# Fitting a nanobody to a C_GCAxxG_C_C family protein

The nanobody covered a patch of helices and connecting loops on a probable redox protein of the C_GCAxxG_C_C family, from Bacillota. This surface mixed charged and hydrophobic side chains with exposed backbone. All structures and outcomes below were predicted by a model rather than measured, and real binding may differ.

Target sequence: MSKDALQVVALHSEGGINCSQAMLSVYGKYFGMPKELAIKVAAAFGGGMGGMGKTCGAVTGAFLVLGLTYEIGNPQSRSEIYGLVKEFTKRFIDLHGSISCTELLGYDMSTEEGMKTIKEKGLTKNICPGLDQSAAEILEELLAGKL

Starting nanobody: EVQLQASGGGLVQAGGSLRLSCAASGRTEDIFAVAWFRQAPGKEREFVTAIRWNVGSTSYTDSVKGRFTISRDNAKNTVYLEMNSLKPEDTAVYYCATIDVGKPYSITDLSSYDYWGQGTQVTVSS

Residues were numbered sequentially along each chain, not by an antibody scheme. At the start, the binder's CDR1 loop rested on target Leu104 and Gly106, CDR2 lay along target residues from His96 to Tyr107, and CDR3 met target Asp94 to His96, Leu104, Lys121 and Asn126. Each mutation was made in the best design so far, called the baseline, and judged against it.

1. Isoleucine in place of Thr108, in CDR3, left the prediction about level. The threonine had hydrogen-bonded to the backbone of target Asp94, whereas isoleucine, which has no hydroxyl, only grazed Asp94 and Leu95. The exchange brought no clear advantage, and the baseline kept threonine.

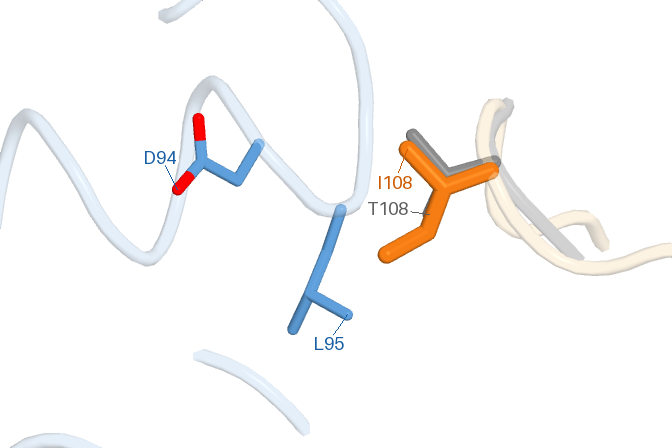
Isoleucine (orange) in place of binder Thr108 (gray), with target Asp94 and Leu95 (blue). Dashes in these pictures mark polar contacts in a single prediction; the text goes by what most predictions agree on, which may be fewer bonds.

2. Phenylalanine in place of Asn54, in CDR2, was strongly disfavored by the calculation. The asparagine had rested against target Tyr107 and hydrogen-bonded to it. The mutant could not be placed reliably on the target, so the lost amide and added bulk were only plausible causes. Asparagine stayed.

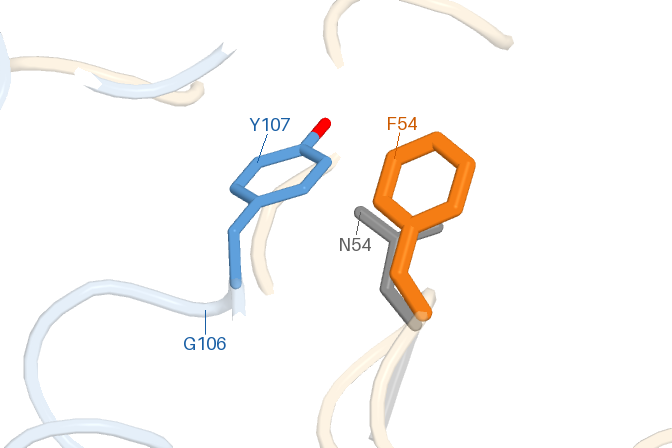
Phenylalanine in place of binder Asn54, with target Gly106 and Tyr107.

3. Asparagine in place of Arg52, in CDR2, came out far ahead in the prediction. Arginine had lain against target Gly97 and Glu103 and hydrogen-bonded to the backbone of His96 and Glu103. Asparagine kept just the bond to Glu103, while binder Phe32 gained contact with target Leu105. The compact amide may have satisfied the backbone while letting the neighboring loop settle more closely. This design became the baseline.

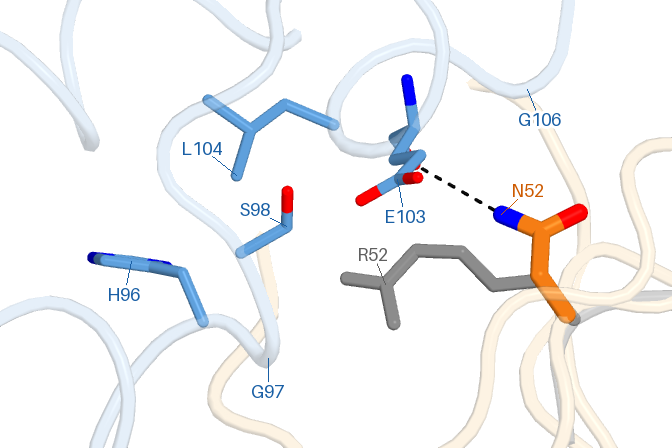
Asparagine in place of binder Arg52, with target residues including His96, Gly97 and Glu103.

4. With methionine in place of Tyr105, in CDR3, the modelled interface deteriorated sharply. Tyrosine had leaned on target His96, bonded to it through its own main chain, and hydrogen-bonded to the backbone of target Leu104. Methionine offers neither ring nor hydroxyl, which may explain why the model found no dependable arrangement for the complex. Tyrosine was retained.

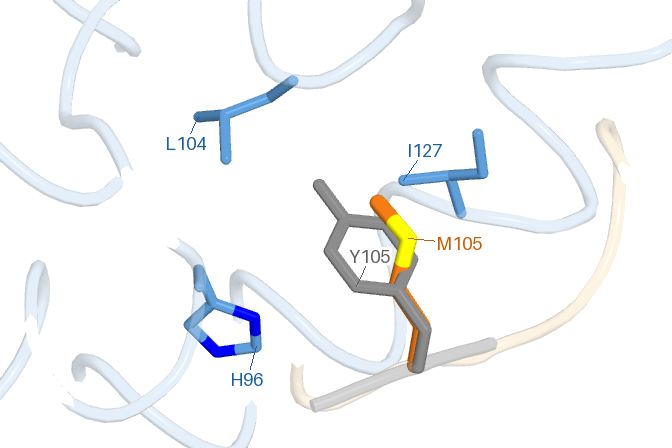
Methionine in place of binder Tyr105, with target His96, Leu104 and Ile127.

5. Arginine in place of Ser106, in CDR3, was favored by the calculation. Serine had hydrogen-bonded to the backbone of target Leu95. Arginine lay against that leucine and reached farther, forming a hydrogen bond with target Ser134 and a salt bridge with Glu137. Its length and positive charge apparently suited this helix, even though binder Thr108 lost its bond to the backbone of target Asp94. The mutation was carried forward.

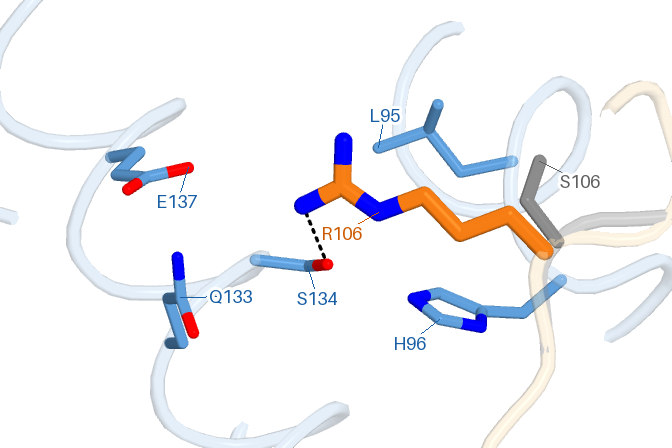
Arginine in place of binder Ser106, with target residues including Leu95, Ser134 and Glu137.

6. With arginine in place of Lys103, in CDR3, the modelled interface improved. Both positively charged side chains merely brushed target Ile127, and the backbone of binder Gly102 lost its hydrogen bond to target Asn126. The contacts did not explain the gain, but Arg103 joined the baseline.

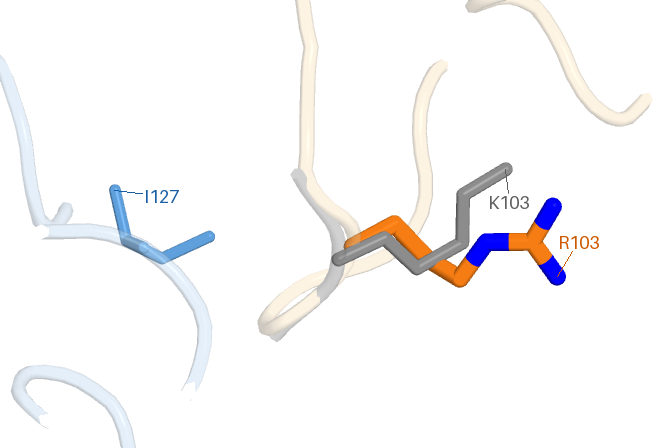
Arginine in place of binder Lys103, with target Ile127.

7. Leucine in place of Tyr105, in CDR3, came out far behind in the prediction. The tyrosine by now rested on target Ile127 as well as His96, with its hydrogen bonds intact. Leucine, like methionine, left the binder's placement uncertain. Hydrophobic character alone therefore seemed insufficient, although neither trial separated the value of the ring from that of the hydroxyl. The baseline was unchanged.

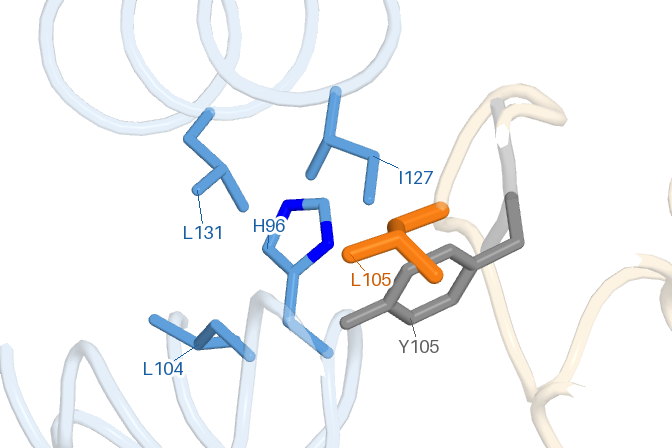
Leucine in place of binder Tyr105, with target His96, Leu104, Ile127 and Leu131.

8. Glycine in place of Val55, in CDR2, was heavily disfavored by the calculation. Valine had sat against target Glu103 and Gly106, while glycine scarcely reached Glu103. Binder Asn54 lost its bond to target Tyr107, binder Val101 lost its packing against target Lys121, and binder Lys65 approached the like charge of target Lys90. New hydrogen bonds from binder Ser57 and Gly102 apparently could not compensate, and valine stayed.

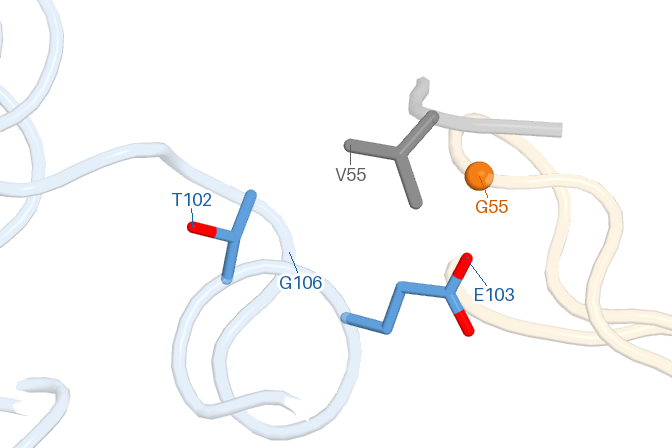
Glycine in place of binder Val55, with target Thr102, Glu103 and Gly106.

9. With serine in place of Val101, in CDR3, the modelled interface deteriorated. Valine had nestled among target Tyr107, Lys121 and Leu123, which serine only skimmed. A ring, a leucine and the hydrocarbon stem of a lysine probably made a poor setting for a small polar group. The mutation was dropped.

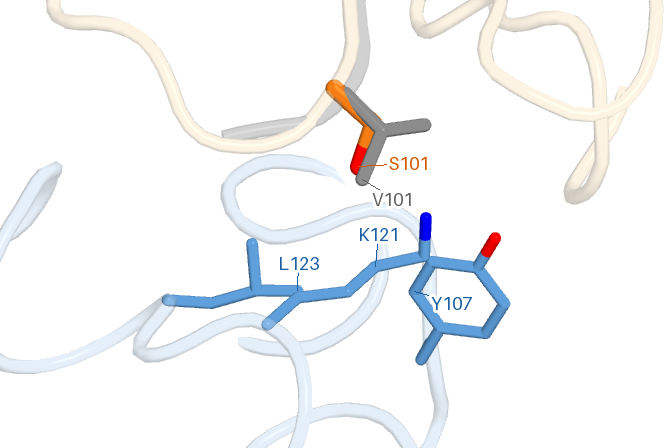
Serine in place of binder Val101, with target Tyr107, Lys121 and Leu123.

10. Isoleucine in place of Thr108, tried on the current baseline, came out ahead in the prediction. Threonine now had only glancing contact with target Asp94 and Leu95, whereas isoleucine settled against Leu95, though binder Val55 lost its packing against target Glu103. Unlike in trial 1, threonine had no hydrogen bond to give up, which may be why the same mutation now paid off. Ile108 was kept.

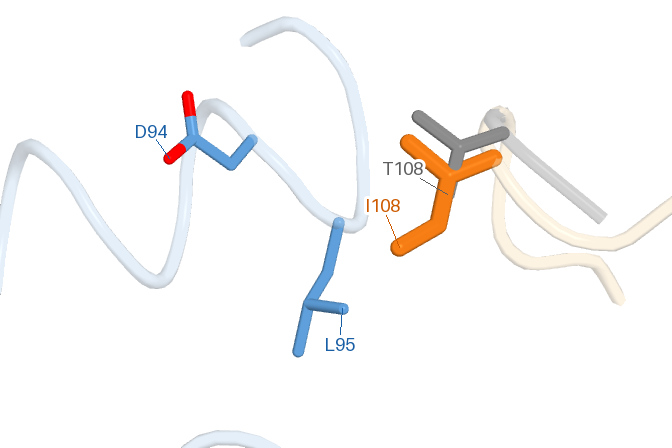
Isoleucine in place of binder Thr108, with target Asp94 and Leu95.

11. Tyrosine in place of Ile107, in the binder's CDR3, was disfavored by the calculation. It preserved the main-chain hydrogen bond with target Leu95 and the contact with His96, and also reached Gly97. Binder Val55 and Gly102 regained their contacts with target Glu103 and Asn126, respectively. Nothing in these changes accounted for the decline, and isoleucine remained.

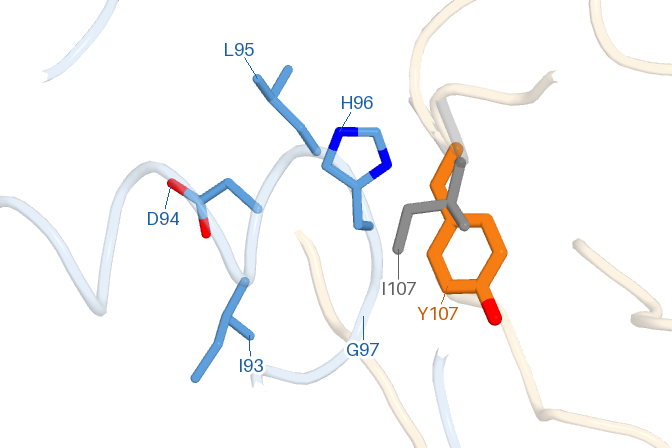
Tyrosine in place of binder Ile107, with target residues including Leu95, His96 and Gly97.

12. With tyrosine in place of Phe32, in CDR1, the modelled interface deteriorated greatly. The ring still covered target Leu104, Leu105 and Gly106, and its hydroxyl bonded to the backbone of Glu103 and Leu104. Meanwhile, binder Val55 shifted from target Gly106 to Glu103. Accommodating the hydroxyl may have disturbed the local fit, though the contacts gave no clear reason for so large a loss. Phenylalanine was retained.

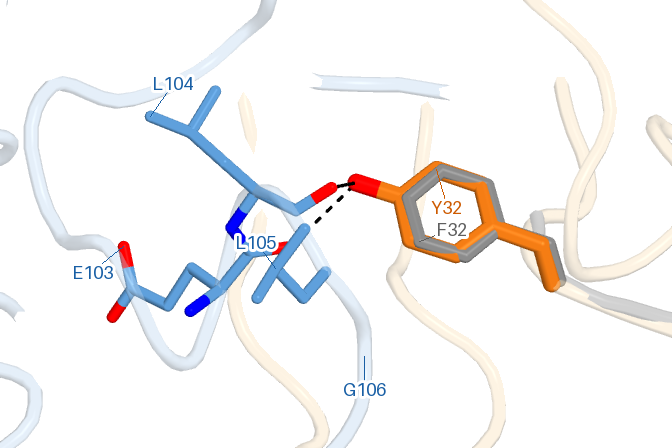
Tyrosine in place of binder Phe32, with target Glu103, Leu104, Leu105 and Gly106.

13. Phenylalanine in place of Asn54, repeated on the current baseline, came out far behind in the prediction. The hydrogen bond to target Tyr107 disappeared and the ring found no lasting partner, although binder Gly102 recovered its bond to target Asn126. Together with trial 2, this suggested that a small polar group suited the site better than an aromatic ring. The baseline stood.

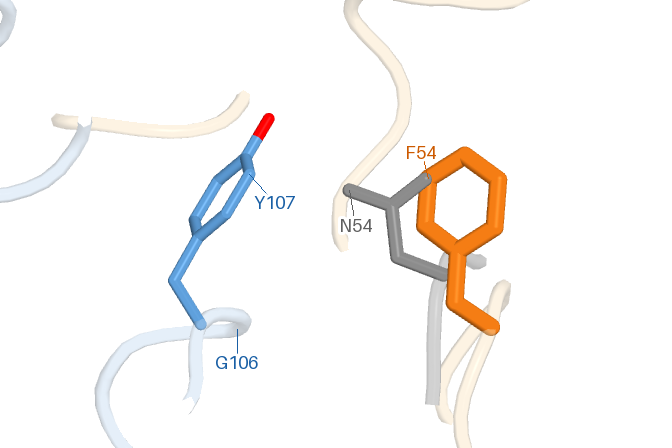
Phenylalanine in place of binder Asn54, with target Gly106 and Tyr107.

14. Glycine in place of Val55, also a repeat, was strongly disfavored by the calculation. Valine's contact with target Gly106 gave way to a faint touch on Glu103. Binder Phe32 and Ser57 formed new interactions with that glutamate, but binder Asn54 again lost its bond to target Tyr107, and binder Val101 its packing against target Lys121. Valine thus seemed to help position other residues, and it was kept.

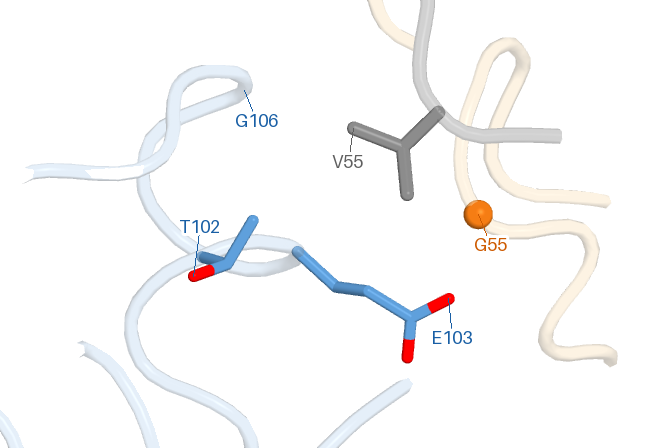
Glycine in place of binder Val55, with target Thr102, Glu103 and Gly106.

15. Glutamine in place of Gly102, in CDR3, came out behind in the prediction. Glycine had lightly touched target Leu123, Asn126 and Ile127, while glutamine grazed only Asn126. Binder Phe32 traded target Leu104 and Gly106 for Ile127, and binder Asn54 moved its hydrogen bond from target Tyr107 to the backbone of Gly106. The added side chain may have nudged the binder out of position, and the mutation was set aside.

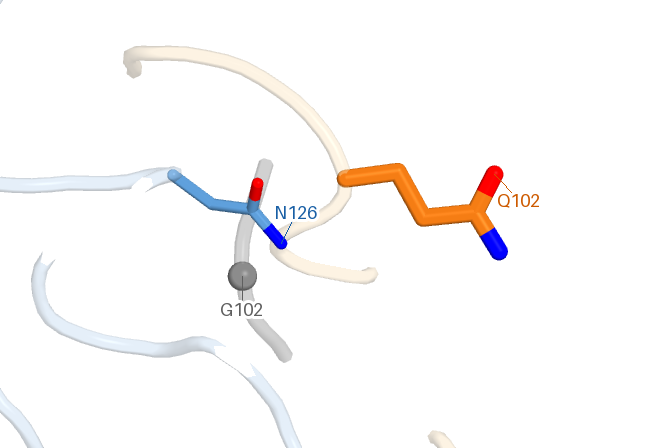
Glutamine in place of binder Gly102, with target Asn126 and the old binder laid onto the new pose.

The best design was the baseline from trial 10, with asparagine in place of Arg52, arginine in place of both Lys103 and Ser106, and isoleucine in place of Thr108. It came out far ahead of the starting nanobody, and its interface was predicted with confidence.

Final nanobody: EVQLQASGGGLVQAGGSLRLSCAASGRTEDIFAVAWFRQAPGKEREFVTAINWNVGSTSYTDSVKGRFTISRDNAKNTVYLEMNSLKPEDTAVYYCATIDVGRPYRIIDLSSYDYWGQGTQVTVSS

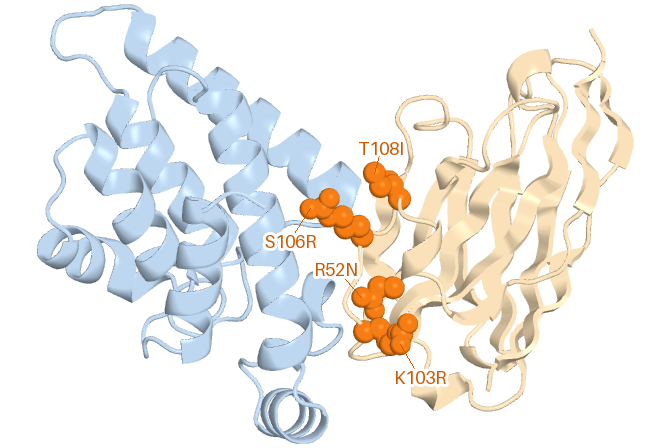
The final complex, with the target in pale blue, the binder in pale orange and the side chains that differ from the start as orange spheres.

The predictions favored a binder whose CDR3 lay closely along target Leu95 and His96. That meant tyrosine at binder position 105, a long positive side chain at 106 to reach target Ser134 and Glu137, and isoleucine at 107. Isoleucine at 108 helped only in the later baseline, and arginine at 103 helped for no evident reason. Around target Glu103 to Tyr107, the calculation preferred a ring without a hydroxyl at binder position 32, compact amides at 52 and 54, and valine at 55 and 101, the latter also meeting target Lys121.

The changes to avoid in the binder, according to the model, were aliphatic replacements for Tyr105, smaller residues for Val55 or Val101, and the bulkier residues tried at 32, 54, 102 and 107. Added contacts did not by themselves make a better design: the predictions appeared to favor side chains that fitted their own site while leaving their neighbors well placed.